# Mutations in a nanobody modelled against a Psychrobacter helix-turn-helix protein

The starting design is a 119-residue nanobody (VHH) modelled against a helix-turn-helix domain-containing protein from Psychrobacter piechaudii. All structures and binding outcomes here are in silico predictions, with designs compared by a model's score for the interface.

Target sequence: MPKKTPRNHKLTDHDFLQLSKTEGKARARIRLLMMHQLSQGHPIATVAENFGYNPRSVYTIRRKYWLHGITSVYDAAGRGRKSLLAEK

Starting design: QVQLVESGGGLVQAGGSLRLSCAASGYTSGIFYAGWYRQAPGKERELVAGIDFARGTTYYADSVKGRFTISRDNAKNTVYLQMNSLKPEDTAVYYCAAIRRGGGSDVYWGQGTQVTVSS

Folding the sequences together gives this model.
Amino acid sequence: MPKKTPRNHKLTDHDFLQLSKTEGKARARIRLLMMHQLSQGHPIATVAENFGYNPRSVYTIRRKYWLHGITSVYDAAGRGRKSLLAEK
Amino acid sequence: QVQLVESGGGLVQAGGSLRLSCAASGYTSGIFYAGWYRQAPGKERELVAGIDFARGTTYYADSVKGRFTISRDNAKNTVYLQMNSLKPEDTAVYYCAAIRRGGGSDVYWGQGTQVTVSS
């Protein structure tokens, strides 16, 4: 059976537009703007068209937000490389 | 750089309680969100509870609503998870996460604390 995605967050839980205004990383800002349009009730297909993305990619971004909340929009600190070299 | 250290995990009987703590140290100015996540063996990491610092809004997974409470002590740079009415399915490694705003925002993760609930 396919795995069910829990909906731990509502799209209205965060003010994505406000968060986007202070976000300096382009990928995170784009995800925040997509989430903002979804929170306003725009369908996935409309959001995908607006940003030039595949609808499946927009679906995946929303799914990760439902599962993991706001952390899914941002990148992890230190993305491995520096931490590995600095270990010990 | 932000270091997050979880504590308070352990072995507890079903129906019991535990309180987890997540202490932040280092460059903690600009943290605007903290949350608790858990991962059982062979499963994806899942959100348990989160708190947005600006409005104090809290979020809970459906599976823990009414049993778990997230709270924050800003003076101690610490976030807590009070876990009541524990069930064997709550058994997992519990991780703290925080998001710090800078020139761009980053997510920081702790190393985790084991919670084991015996039947």

Numbering is sequential along each chain and follows no antibody scheme. The nanobody's CDR3 lies between two target loops, making backbone hydrogen bonds from G103 and S105 to the E23–K25 segment and from V107 to D75 and A77. Binder residues Y33 and I99 cover the target's helical I70 and T71, beside framework Y37, which hydrogen-bonds to target H68 and T71. Framework L47 and CDR2 Y59 meet the loop around target H9.

Each mutant is made from and compared with the parent sequence, the best design up to that point.

## F32K

The CDR1 mutation F32K is predicted to be deleterious. The parent's phenylalanine rests against target Y74, whereas the lysine mutant cannot be placed reliably. A flexible, charged side chain is probably a poor substitute in this aromatic pairing.

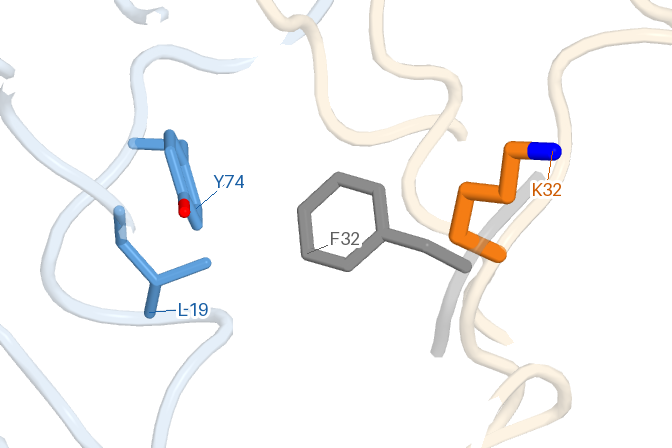
F32K is shown near target L19 and Y74, with the old side chain in gray, the new one in orange and target residues in blue. Only one of the repeated predictions is pictured each time, with dashes for its possible hydrogen bonds; the text counts only contacts that most of the models share.

## Y33W and A97T

Combining Y33W in CDR1 with A97T at the base of CDR3 gives a far better predicted binder, which becomes the parent sequence. Tryptophan covers target I70 and T71 as tyrosine did, while residue 97 only grazes T71 in either form. Framework R45 gains a backbone hydrogen bond to target H68, although some packing against target H68 and H14 is lost. The larger indole may bury the helix surface more fully, but this mutant does not separate the two mutations.

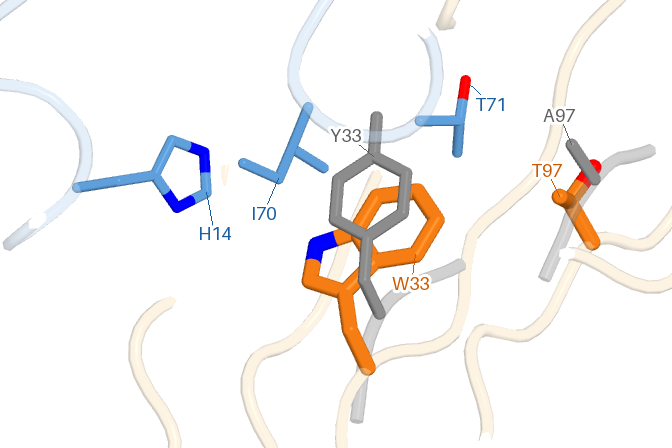
Y33W and A97T are shown with target H14, I70 and T71.

## G104L

With G104L in CDR3, the modelled interaction gets weaker. Glycine only brushes the target's E23–K25 segment, whereas leucine presses against G24 and K25. CDR2 gains contacts with target T12 and H14, but the binder loses hydrogen bonds from R45 to target H68 and from R101 to target T22, along with D106 packing on target A77. The added bulk seems to cost more elsewhere than it gains locally.

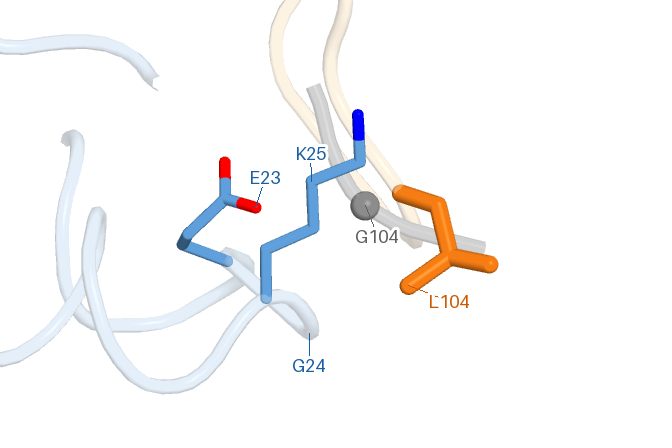
G104L appears beside target E23, G24 and K25.

## W33D

W33D is predicted to be strongly harmful. The indole that covered target I70 and T71 is gone, and the model finds no dependable arrangement for the complex. Aspartate offers little nonpolar surface, and burying its charge against isoleucine would probably be costly.

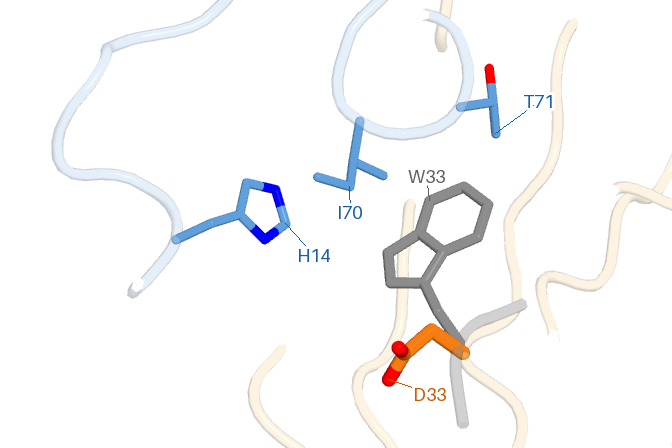
The W33D mutant is overlaid on the parent's pose, with target H14, I70 and T71.

## W33F

The W33F mutant is inferior by the score. Phenylalanine keeps the contact with target I70 but no longer packs against T71, and a new contact between framework Y95 and target L84 does not compensate. Ring size appears to matter here in addition to aromatic character.

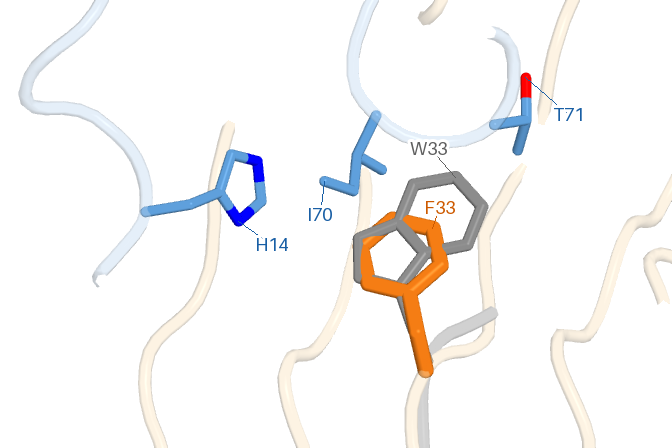
W33F is drawn with target H14, I70 and T71.

## W33H

W33H yields a much poorer predicted binder. Histidine also retains only target I70, and the nanobody shifts. Binder Y37 loses its hydrogen bond and packing with target T71, R45 loses its bond to target H68, and Y37 and W109 now meet target L85. A smaller, more polar ring seems unable to keep the neighbouring framework seated.

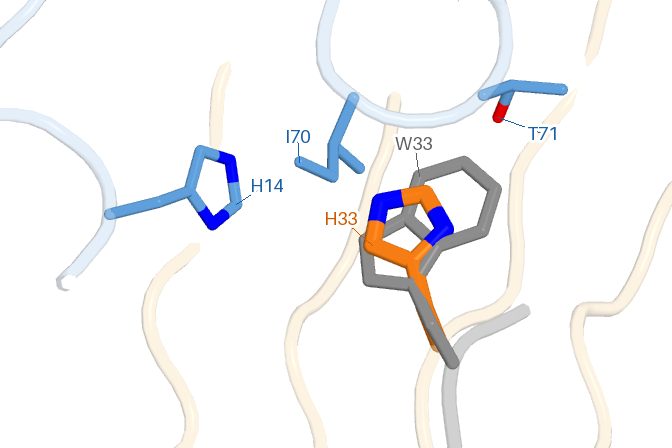
W33H is seen alongside target H14, I70 and T71.

## R55I and G104D

Together, R55I in CDR2 and G104D in CDR3 are predicted to be highly deleterious. In the parent, R55 has no consistent partner and G104 lightly touches target E23–K25. The mutant's placement is uncertain, so contacts cannot identify the cause. Repulsion between the new aspartate and target E23 is one possibility, and loss of glycine's backbone freedom is another.

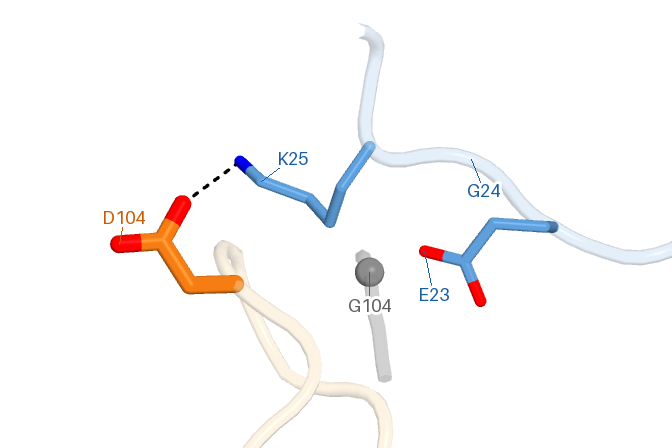
G104D is shown near target E23, G24 and K25.

## W33F and V107R

When W33F is paired with V107R in CDR3, the modelled interaction becomes far weaker. Valine sits against target T71, Y74 and D75, with backbone hydrogen bonds to D75 and A77. Arginine replaces all this with a hydrogen bond to T71 in a different binding orientation, although F33 still meets target I70 and T71. Since W33F alone costs less, the long, charged arginine probably adds to the damage.

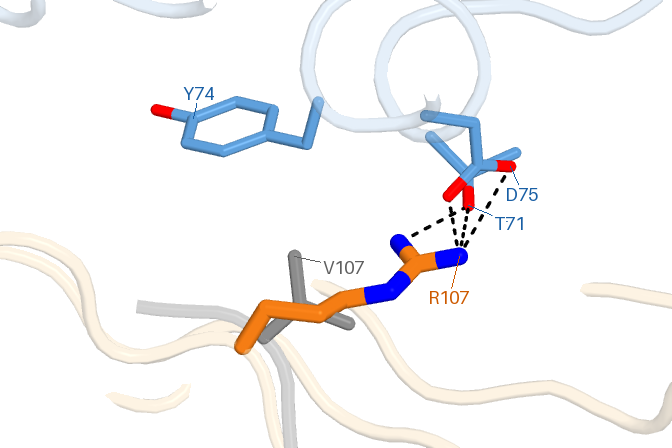
V107R is shown with target T71, Y74 and D75, with the parent overlaid on the new pose.

## S105G

S105G in CDR3 is far inferior by the score. Serine hydrogen-bonds to target E23, makes backbone hydrogen bonds with E23 and K25, and rests on Y74. Glycine merely skims target K25 and A77. The nanobody shifts, bringing its acidic D106 close to the like charges of target E23 and D75, which suggests that serine helps hold the loop in register.

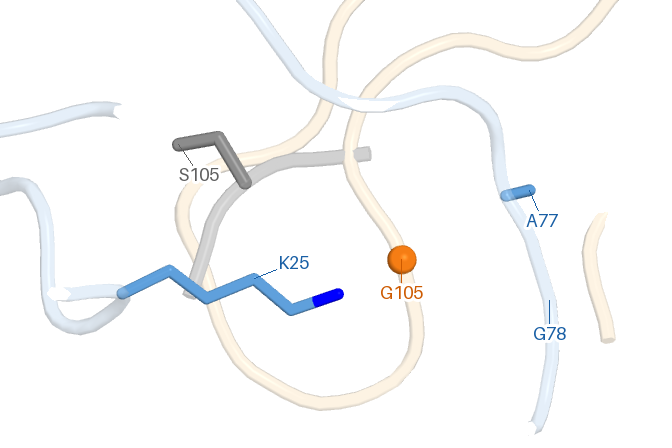
S105G is shown with target K25, A77 and G78, with the parent superposed on the new pose.

## I99N and S105D

The CDR3 double mutation I99N and S105D is predicted to be very harmful. In the parent, I99 lies against target I70, T71 and Y74, and S105 bonds to target E23 and K25. No reliable complex emerges for the mutant. Either change could be responsible, since one puts an amide on a largely nonpolar patch and the other puts an acid beside a glutamate.

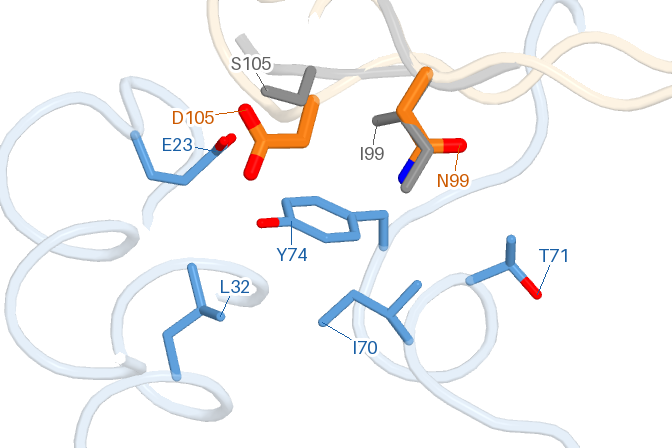
The I99N and S105D mutant is overlaid on the parent's pose, with target E23, L32, I70, T71 and Y74.

## Y108G

Y108G, at the end of CDR3, makes a much poorer predicted binder. Tyrosine packs against target A77, and without it the model cannot settle on a placement. That modest contact hardly explains so large an effect, so the ring may also support the loop's shape.

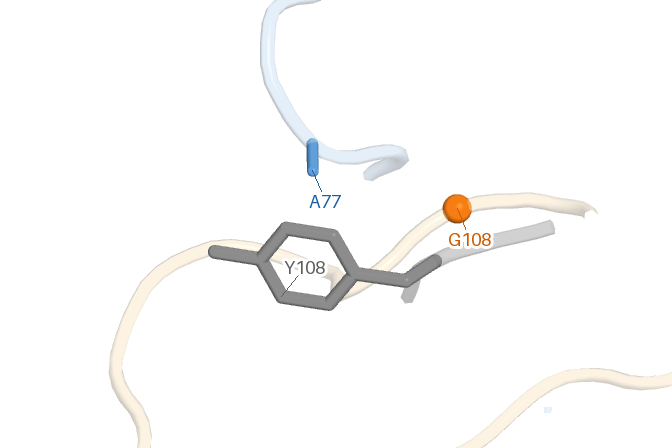
The Y108G mutant is laid onto the parent's pose beside target A77.

## G103H and S105T

The mutant carrying G103H and S105T in CDR3 is inferior by the score. Threonine reproduces serine's contacts with target E23, K25 and Y74, while histidine, like the glycine before it, only brushes target G24. The contacts do not explain the decline, though either larger residue might strain the turn.

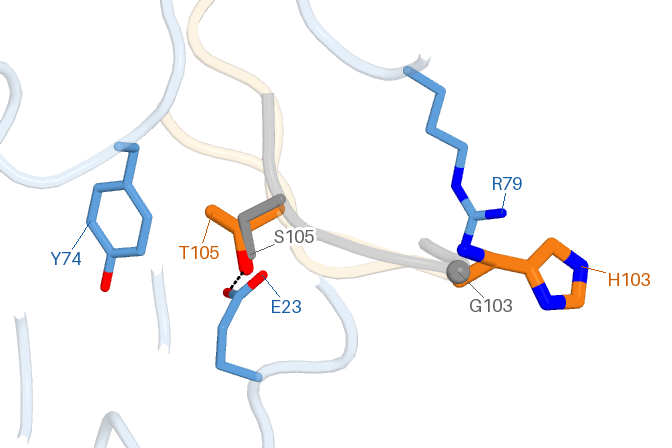
S105T and G103H are drawn with target E23, Y74 and R79.

## D52Y

D52Y in CDR2 is predicted to be beneficial, and it joins Y33W and A97T in the parent sequence. Aspartate has no lasting contact with the target, whereas tyrosine both packs against H14 and hydrogen-bonds to it. Binder Y59 also gains a hydrogen bond to target H9. The longer side chain appears to bridge a gap, offering the histidine both a ring and a polar partner.

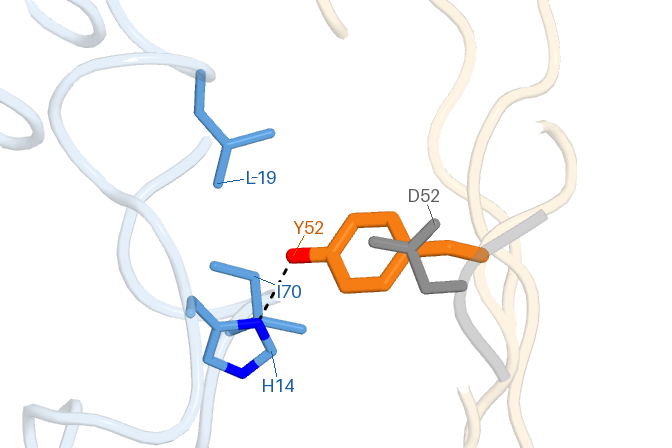
D52Y appears with target H14, L19 and I70.

## G102S

The modelled interaction gets stronger with G102S in CDR3, so this mutation is also carried forward. Neither residue touches the target consistently. Neighbouring G103 gains a backbone-to-backbone hydrogen bond with target G24, while Y59 loses its bond to target H9. The benefit is probably indirect, perhaps because serine restricts a glycine-rich loop to a suitable shape.

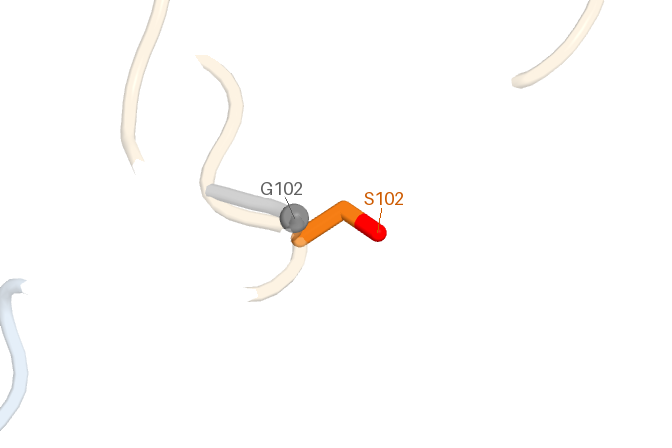
G102S is shown with no target residue near enough to draw.

## W33Y and Y52L

W33Y combined with Y52L is predicted to be strongly deleterious. Y33 still covers target I70 and T71, and L52 still touches target H14 but cannot hydrogen-bond through its side chain. Binder I99 loses its packing on target I70, while F32 gains contact with target Y74. Both the missing hydrogen bond and thinner coverage of the helix may contribute.

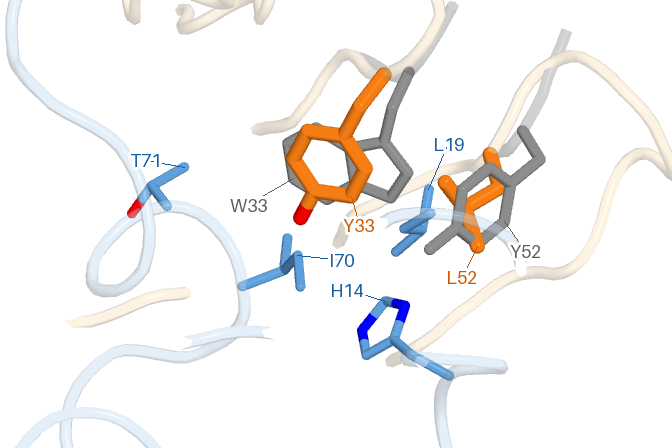
W33Y and Y52L are shown with target H14, L19, I70 and T71.

## V107M

By the score, V107M is greatly inferior to the parent. Valine fits against target T71, Y74 and D75 while its backbone pairs with D75 and A77, but the methionine mutant has no trustworthy placement. Hydrophobicity alone seems insufficient, and valine's short, branched shape may suit both the space and the backbone pairing.

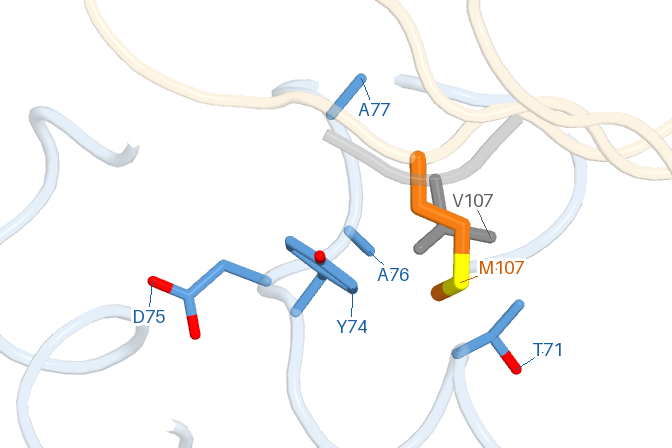
V107M is drawn beside target T71, Y74, D75, A76 and A77.

## D106Y

The CDR3 mutation D106Y is predicted to be neutral, and the parent keeps aspartate. Tyrosine exchanges the salt bridge with target K25 for a hydrogen bond and extends the packing from A77 to K25 and D75. Binder S105 loses its backbone hydrogen bond to target K25. The gains and losses appear to cancel.

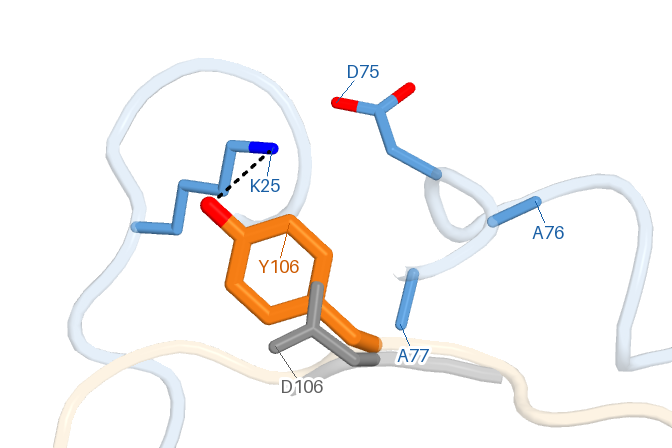
D106Y is seen with target K25, D75, A76 and A77.

## S105N

With S105N, the modelled interaction weakens sharply. Serine's bonds to target E23 and K25 and its packing on Y74 give way to a glancing contact with K25, although binder F32 picks up target L19. Asparagine can form hydrogen bonds, but its longer amide probably lacks the geometry this site needs.

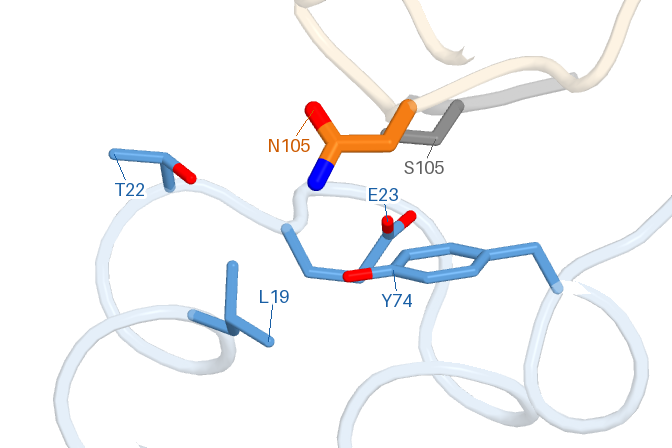
S105N is shown near target L19, T22, E23 and Y74.

## S105Y

The S105Y mutant is a far poorer predicted binder. Tyrosine hydrogen-bonds to target E23 and packs against E23, K25, A28 and Y74, but serine's backbone hydrogen bonds disappear. The nanobody shifts, and Y52 trades its packing on target H14 for L19. Binder F32 and Y59 gain contacts, while R45 and L47 lose theirs with target H68 and H9, respectively. The ring apparently finds room only by displacing the wider interface.

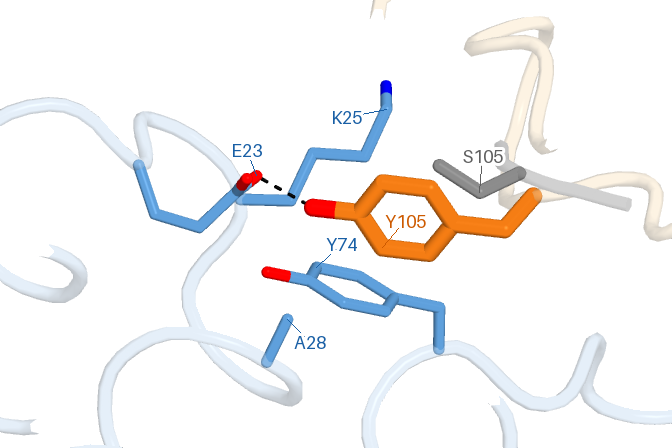
S105Y is shown with target E23, K25, A28 and Y74, with the parent overlaid on the new pose.

## Y33W, D52Y, A97T and G102S together

The best design overall carries Y33W, D52Y, A97T and G102S. It is a far better predicted binder than the starting design, and its interface is modelled with confidence.

Final design: QVQLVESGGGLVQAGGSLRLSCAASGYTSGIFWAGWYRQAPGKERELVAGIYFARGTTYYADSVKGRFTISRDNAKNTVYLQMNSLKPEDTAVYYCTAIRRSGGSDVYWGQGTQVTVSS

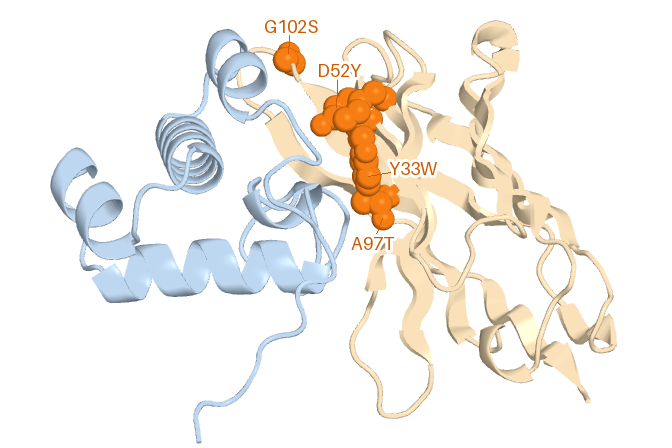
The final complex is shown with the target in pale blue, the binder in pale orange and side chains that differ from the start as orange spheres.

The predictions favor broad nonpolar coverage of target I70, T71 and Y74, supplied by binder W33, I99 and V107. Tryptophan does best at position 33, and compact valine is preferred at 107. At binder position 52, tyrosine offers target H14 both packing and a hydrogen bond. Binder Y37 and R45 bond to target H68, L47 and Y59 rest on target H9, and R101 engages target T22, although no mutant tests these positions.

Along the target loops, the predictions favor a CDR3 that preserves its backbone hydrogen bonds. This means a small hydroxyl side chain at binder position 105, preferably serine, together with serine at 102, glycine at 104 and tyrosine at 108. Position 106 accepts either aspartate or tyrosine.

The changes to avoid are lysine at 32, small or charged residues at 33, long side chains at 107, glycine at 105 or 108, and added bulk at 104 or 105. In these models, extra local contacts do not pay when they disturb the hydrogen bonds that hold the rest of the interface in place.